Side-chain fit in a minibinder against a LexA repressor DNA-binding domain

A largely helical protein surface that mixes aromatic and aliphatic side chains with polar ones poses a chemical problem: a partner must cover the greasy parts without stranding polar groups away from water. The target here was a LexA repressor DNA-binding domain-containing protein from the bacterial candidate phyla, and the binder was a 63-residue miniprotein with two helices. All structures and binding outcomes were computed, and none was measured.

Target sequence: MKQQTNKNNYWNEPIMKDGLLVEISPVDWQTLTALAAYINEQGKCSPSLEDLCAVLGLADIASVSKRLSKLEKKTFEGLPVVTINRSKKLNNKGVWVYSNNKYQLHPAILTIFSLSLARKSHQTSRGD

Starting binder sequence: MEEIKKKIKAKEKVFITFPEEILGSGEKSHAAIRKFIDISEELLILVKEYYKELEKEERRERQ

Predicted structure:
Amino acid sequence: MKQQTNKNNYWNEPIMKDGLLVEISPVDWQTLTALAAYINEQGKCSPSLEDLCAVLGLADIASVSKRLSKLEKKTFEGLPVVTINRSKKLNNKGVWVYSNNKYQLHPAILTIFSLSLARKSHQTSRGD
Amino acid sequence: MEEIKKKIKAKEKVFITFPEEILGSGEKSHAAIRKFIDISEELLILVKEYYKELEKEERRERQ
């Protein structure tokens, strides 16, 4: 039963993601993949802008912020491809600083990167 | 067309297993994540090529 929904569905059946994968730019996809690399099992992550800058090969965090702002405007099936929550906190010295952004990926994008469900099915029998 | 499908299947296998290697090793080095981003982008590009070739086949079939 669970074994029938294997990893081939992510890419061998592109019609499931037709509007998303066809329309997304390589730059936007790079940014989403960078976020996905930090993701927990709930589809949430909080990498620093400096981390994103380093993994994307960008010169400064302003470039990262610009990519995130553009990506935030994109929607698929009525939901944003990423939700970004920006907040401040007091540090140990009592100074207000921006905390790392909190990111939530679109469910369809999580399905592409959702290795926990596929890995459970994959790990039980296949040994790939 | 079959060549593109073969490339997609090969890259997809690497793409699916790579996040497990990152988490399993405990390593989230920037170099490892950069490689993951490269693999992911290569796969997207192949998928976009595949869609373009499908559209071309559909147009030829309508003629």

In the starting model, the binder's second helix ran along a target surface that included Trp29, Thr33, Ala37 and Val55, while its first helix met the target's Trp11, Ile112 and Phe113. Each mutant was made from, and compared with, the best design so far.

The mutant Glu12Asp/Tyr50Ile was predicted to be affinity-reducing. Binder position 12, in the first helix, only grazed the target with either acid. Ile50, in the second helix, gained contact with the target's Trp11 and Met16, but the binder's Phe15 left target Ile112 and its Ile37 left target Gln30. Those losses may have outweighed the gain, though neither substitution could be blamed alone.

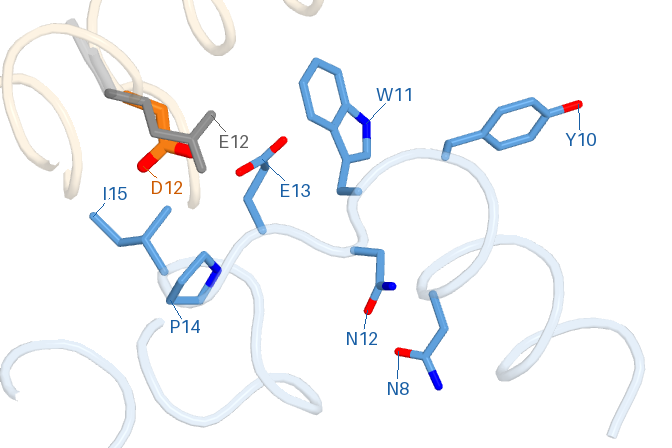
Glu12Asp near the target's Tyr10, Trp11 and Ile15, with the old side chain gray, the new one orange and target residues blue. Only one of the repeated predictions is pictured each time, with dashes for its possible hydrogen bonds; the text goes by what most predictions agree on, which may be fewer bonds.

Predicted binding after Phe36Val/Leu43Tyr was about the same. In the second helix, Phe36 had rested against the target's Thr33 and Phe113, whereas valine hardly reached Thr33. Tyr43 exchanged leucine's contact with target Trp11 for a hydrogen bond to Tyr10 and packing against Leu21, Trp29 and Ile112. A gain at one position may have offset a loss at the other.

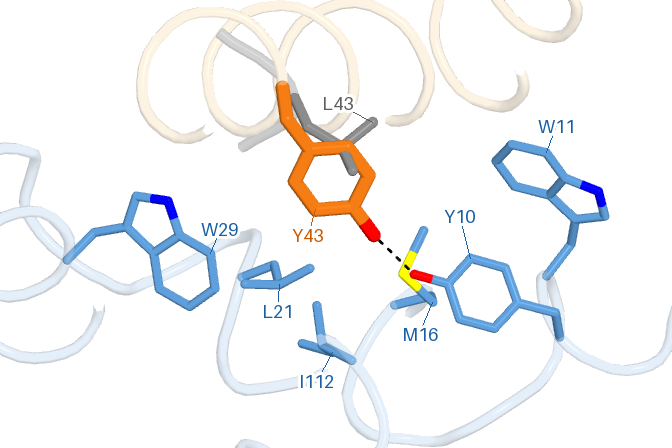
Leu43Tyr among the target's Tyr10, Trp11, Leu21, Trp29 and Ile112.

With Glu12Ile/Lys48Leu, the binder was expected to bind about as tightly. Lys48, in the second helix, had hydrogen-bonded to the backbone of the target's Leu21, Val22 and Ile24, which a leucine side chain cannot do. Possibly in compensation, Ile12 settled against target Glu13 and Ile15, and the binder's Tyr50 engaged target Trp11.

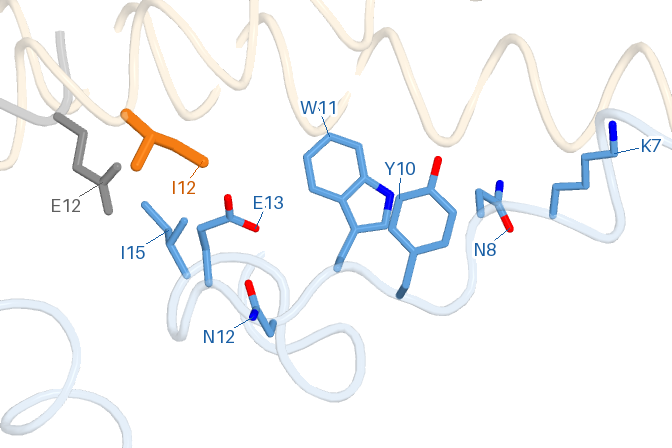
Glu12Ile beside the target's Trp11, Glu13 and Ile15.

Once Ile37Val was in the sequence, computed affinity was essentially unchanged. One carbon smaller, this second-helix residue kept the target's Gln30, Thr33 and Ala34 but lost Val55, suggesting that the extra reach was dispensable.

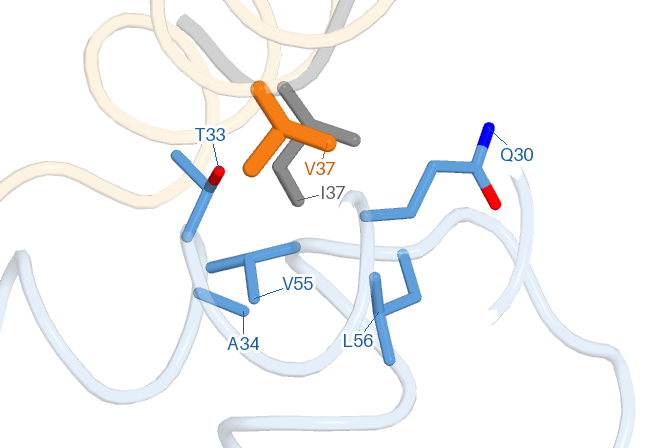
Ile37Val with the target's Gln30, Thr33, Ala34 and Val55.

Ile8Val/Pro19Arg rendered the modelled binder stickier toward the target, and this mutant became the best design so far. Both positions lay in the first helix. Val8 sat against the target's Trp11, which isoleucine had only brushed. Pro19 had made no lasting contact, whereas arginine hydrogen-bonded to the backbone of target Ile112 and lay against Phe113. Arginine offers both a greasy stem and a hydrogen-donating tip, and removing proline may also have steadied the helix, but the two substitutions were not separated.

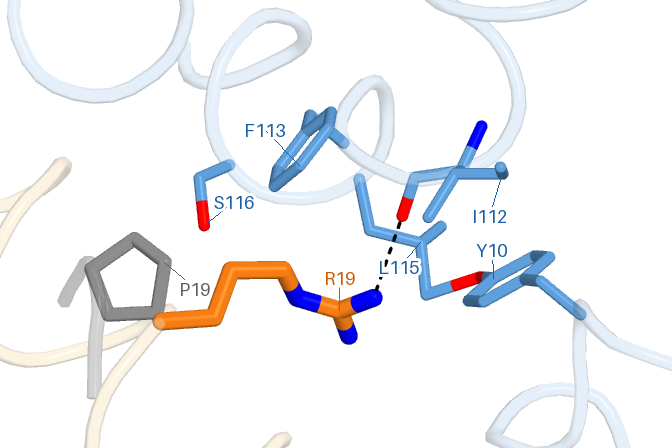
Pro19Arg near the target's Ile112, Phe113 and Leu115.

Once Ile22Val/Ile37Val/Leu44Ser was made, the binder was predicted to grip more tightly, and all three substitutions were carried forward. Val22, in the first helix, kept its contact with the target's Ala37, and Val37 again gave up target Val55. Ser44, in the second helix, stayed against target Leu21 and Trp29 while trading Ile24 for Pro26. Elsewhere, the binder's Arg19 formed a salt bridge with target Glu13 and its Val8 reached target Met16, although a few other contacts disappeared. Smaller side chains may have let the helices seat differently. Ile37Val alone had been neutral earlier, so the other two substitutions or the combination probably mattered.

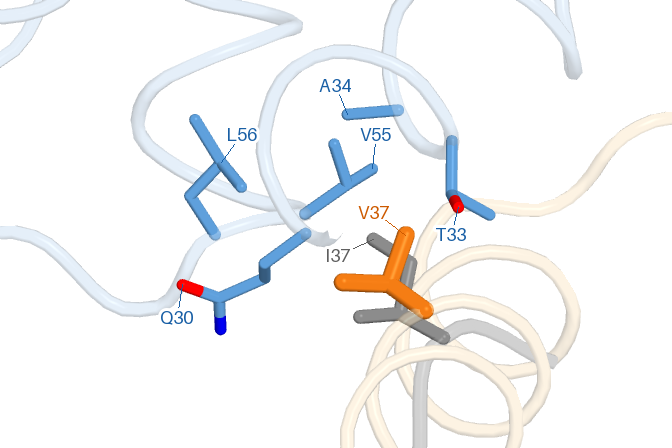
Ile37Val beside the target's Gln30, Thr33, Ala34 and Val55.

The mutant Phe36Leu was predicted to be affinity-enhancing and became the best design so far. Leucine kept the contact with the target's Thr33 and lost the one with Phe113. The contacts did not explain the improvement; perhaps leucine fitted more comfortably than a rigid ring while reaching farther than valine had.

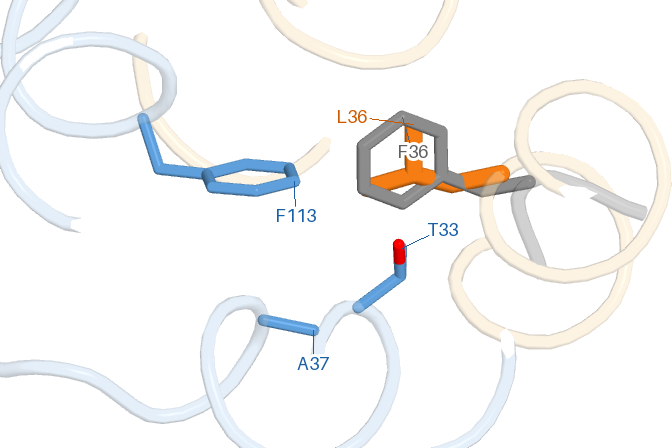
Phe36Leu with the target's Thr33, Ala37 and Phe113.

Modelled binding after Lys9Ile/Glu41Tyr was little changed. Ile9, in the first helix, mostly withdrew from the target's Trp11, which the binder's Lys5 picked up. Tyr41, in the second, lost glutamate's hydrogen bond to target Gln30 but kept the packing on Pro26 and Gln30 and added Val27, apparently an even exchange.

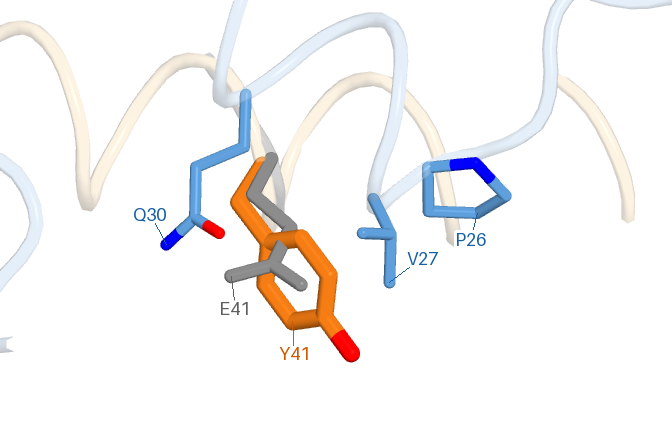
Glu41Tyr beside the target's Pro26, Val27 and Gln30.

With Glu12Ser/Val37Gln, the binder was expected to bind far less tightly. Glu12 had touched the target's Glu13, and Val37 had nestled against Gln30, Thr33 and Ala34. The mutant could not be placed reliably, so its contacts were unknown. A long polar amide in valine's compact niche was a plausible cause, although Ser12 could have contributed.

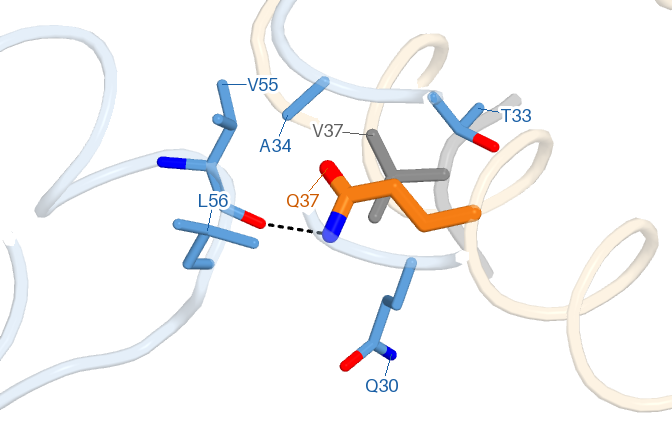
Val37Gln with the target's Gln30, Thr33 and Ala34.

Once Ser40Tyr was in the sequence, predicted affinity was much lower, and again no trustworthy binding arrangement emerged. Ser40, in the second helix, had hydrogen-bonded to the target's Trp29 and Thr33. Tyrosine also carries a hydroxyl, but beyond a bulky ring that probably could not fit where the two proteins came so close.

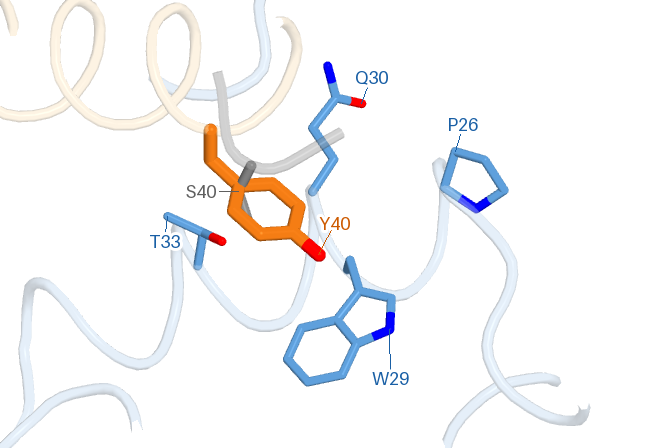
Ser40Tyr with the target's Pro26, Trp29, Gln30 and Thr33.

Leu36Ala rendered the binder far less sticky in the prediction. Alanine scarcely reached the target's Thr33, and the backbone hydrogen bond between binder Gly24 and target Lys120 vanished. A lone methyl group probably left this space underfilled. Valine had been tolerated here, but it is larger and had come with Tyr43 in an earlier design.

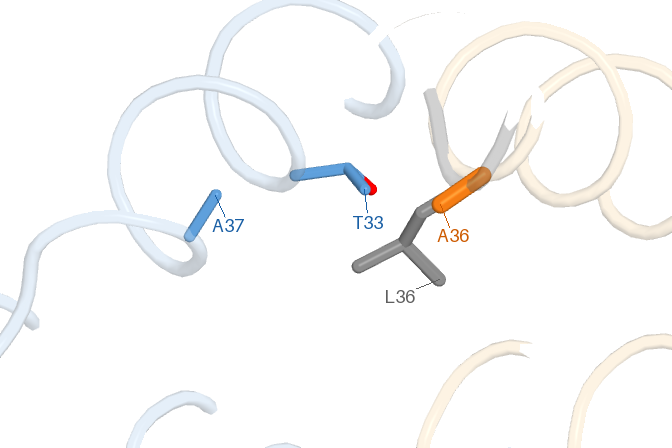
Leu36Ala near the target's Thr33 and Ala37.

Once Ile16Leu/Tyr51Glu/Lys52Ala was made, the modelled grip was much looser. Leu16, in the first helix, lost isoleucine's contact with the target's Glu13. In the second helix, Glu51 still touched target Val22, though with a charged group replacing an aromatic ring, and position 52 had no stable contact before or after. The binder's Arg19 also lost its salt bridge and Gly24 its hydrogen bond, suggesting a wider disturbance that could not be assigned to one substitution.

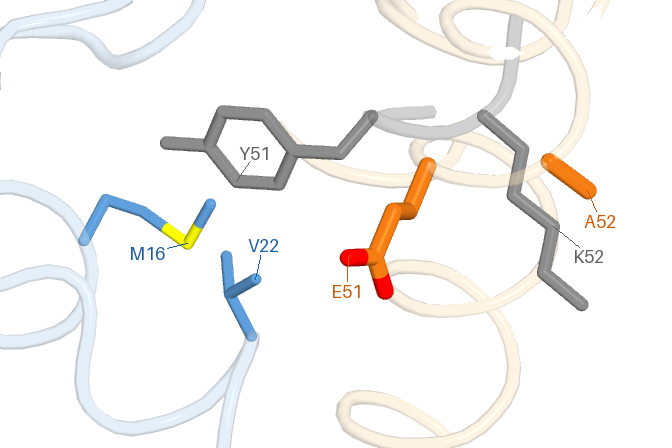
Tyr51Glu/Lys52Ala with the target's Met16 and Val22.

The mutant Leu23Tyr was predicted to be affinity-reducing. Leu23, in the first helix, had lain against the target's Ala37 and Phe113. Tyrosine kept both, added Ser116 and Leu117, and hydrogen-bonded to the backbone of Ala36 and Ala37, while the binder's Val22 came off target Ala37. The ring may have displaced its neighbor; more contacts did not mean a better predicted fit.

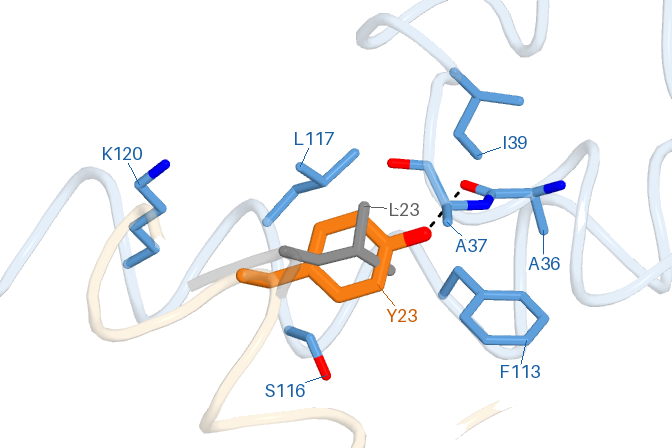
Leu23Tyr among the target's Ala36, Ala37, Phe113, Ser116 and Leu117.

Predicted binding after Val8Met/Leu23Ile/Gly24Glu was far weaker. Met8 lost the target's Trp11 and only skimmed Met16. Ile23 moved from target Ala37 and Phe113 to Leu115, and Glu24 lost glycine's backbone hydrogen bond to target Lys120. The binder's Arg19 salt bridge broke as well. Glycine permits backbone shapes that other residues resist, which may have mattered near the end of this helix, but any of the three could have unseated it.

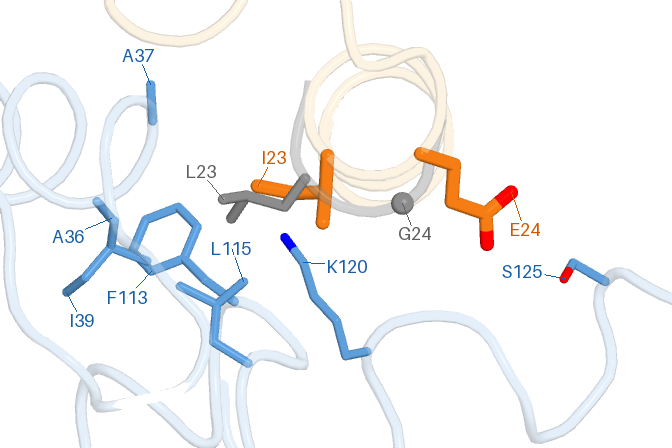
Leu23Ile/Gly24Glu near the target's Ala37, Phe113, Leu115 and Lys120.

With Leu23Tyr/Arg34Tyr/Lys48Met, the binder was expected to bind less tightly. Tyr23 again hydrogen-bonded to the backbone of target Ala36, and Tyr34, in the second helix, lay on target Val55 as arginine had. Met48 kept target Pro26 but lost lysine's hydrogen bonds to the target backbone. Since Leu23Tyr alone had been unfavorable, the other substitutions evidently did not rescue it, but their own effects stayed unclear.

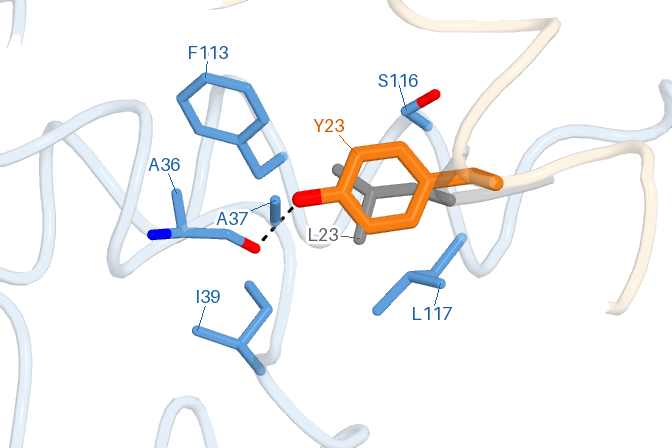
Leu23Tyr beside the target's Ala36, Ala37, Phe113 and Leu117.

Once Lys5Met/Arg19Ala/Lys28Leu was in the sequence, computed affinity was much lower. Met5 lost lysine's already faint contact with the target's Tyr10 and Trp11. Ala19 gave up the salt bridge to target Glu13, the hydrogen bond to Ile112 and the packing against Phe113 and Leu115. In the binder's loop, Leu28 traded a hydrogen bond to the backbone of target Ala37 for contact with Tyr38. Losing arginine was the likeliest cause, though it was not tested alone.

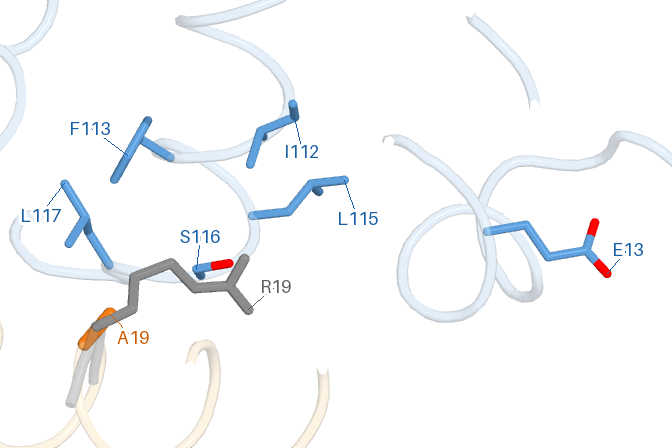
Arg19Ala with the target's Glu13, Ile112, Phe113 and Leu115.

Val37Thr rendered the modelled binder no more or less sticky. Threonine, shaped much like valine, kept the target's Thr33 and Ala34, exchanged Gln30 for Leu56, and hydrogen-bonded to the backbone of Val55. The niche seemed to accept polarity in a compact side chain with a partner for its hydroxyl.

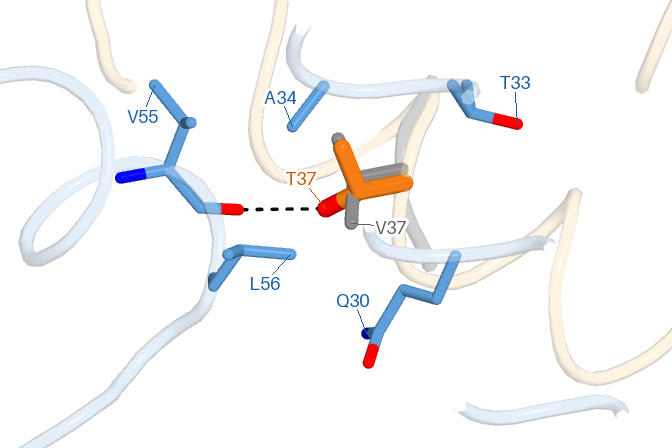
Val37Thr among the target's Thr33, Ala34, Val55 and Leu56.

The best design overall carried Ile8Val/Pro19Arg/Ile22Val/Phe36Leu/Ile37Val/Leu44Ser. It was predicted to bind far better than the starting design, and its interface was modelled with confidence.

Final binder sequence: MEEIKKKVKAKEKVFITFREEVLGSGEKSHAAIRKLVDISEELSILVKEYYKELEKEERRERQ

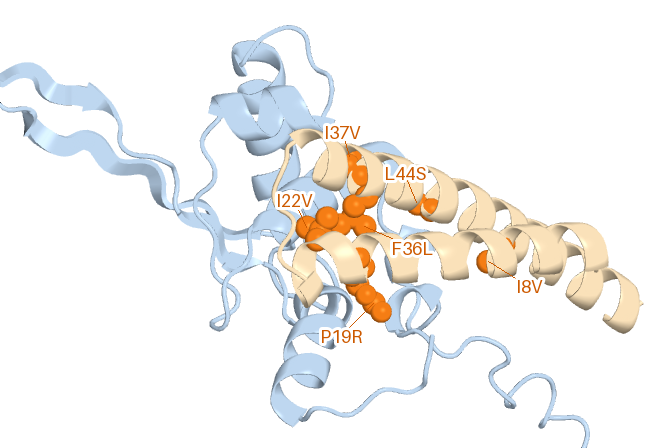
The whole final complex, with the target pale blue, the binder pale orange and side chains that differ from the start as orange spheres.

Along the binder's second helix, the predictions favored modest side chains facing the target's Trp29, Thr33 and Ala34: a small hydrogen-bonding serine at 40, leucine at 36, and a compact branched residue such as valine or threonine at 37. Along the first helix, they favored leucine at 23 against target Ala37 and Phe113 and, on evidence from combined substitutions, arginine at 19 reaching target Glu13 and the Ile112 backbone. Val8, Val22 and Ser44 were favored only in combination, and the binder's Phe15, His30 and Ile33 made contacts throughout the best design's interface but were never varied. The clearest things to avoid were tyrosine at 40 or 23 and alanine at 36, with glutamine at 37 and the loss of Arg19 or Gly24 also suspect.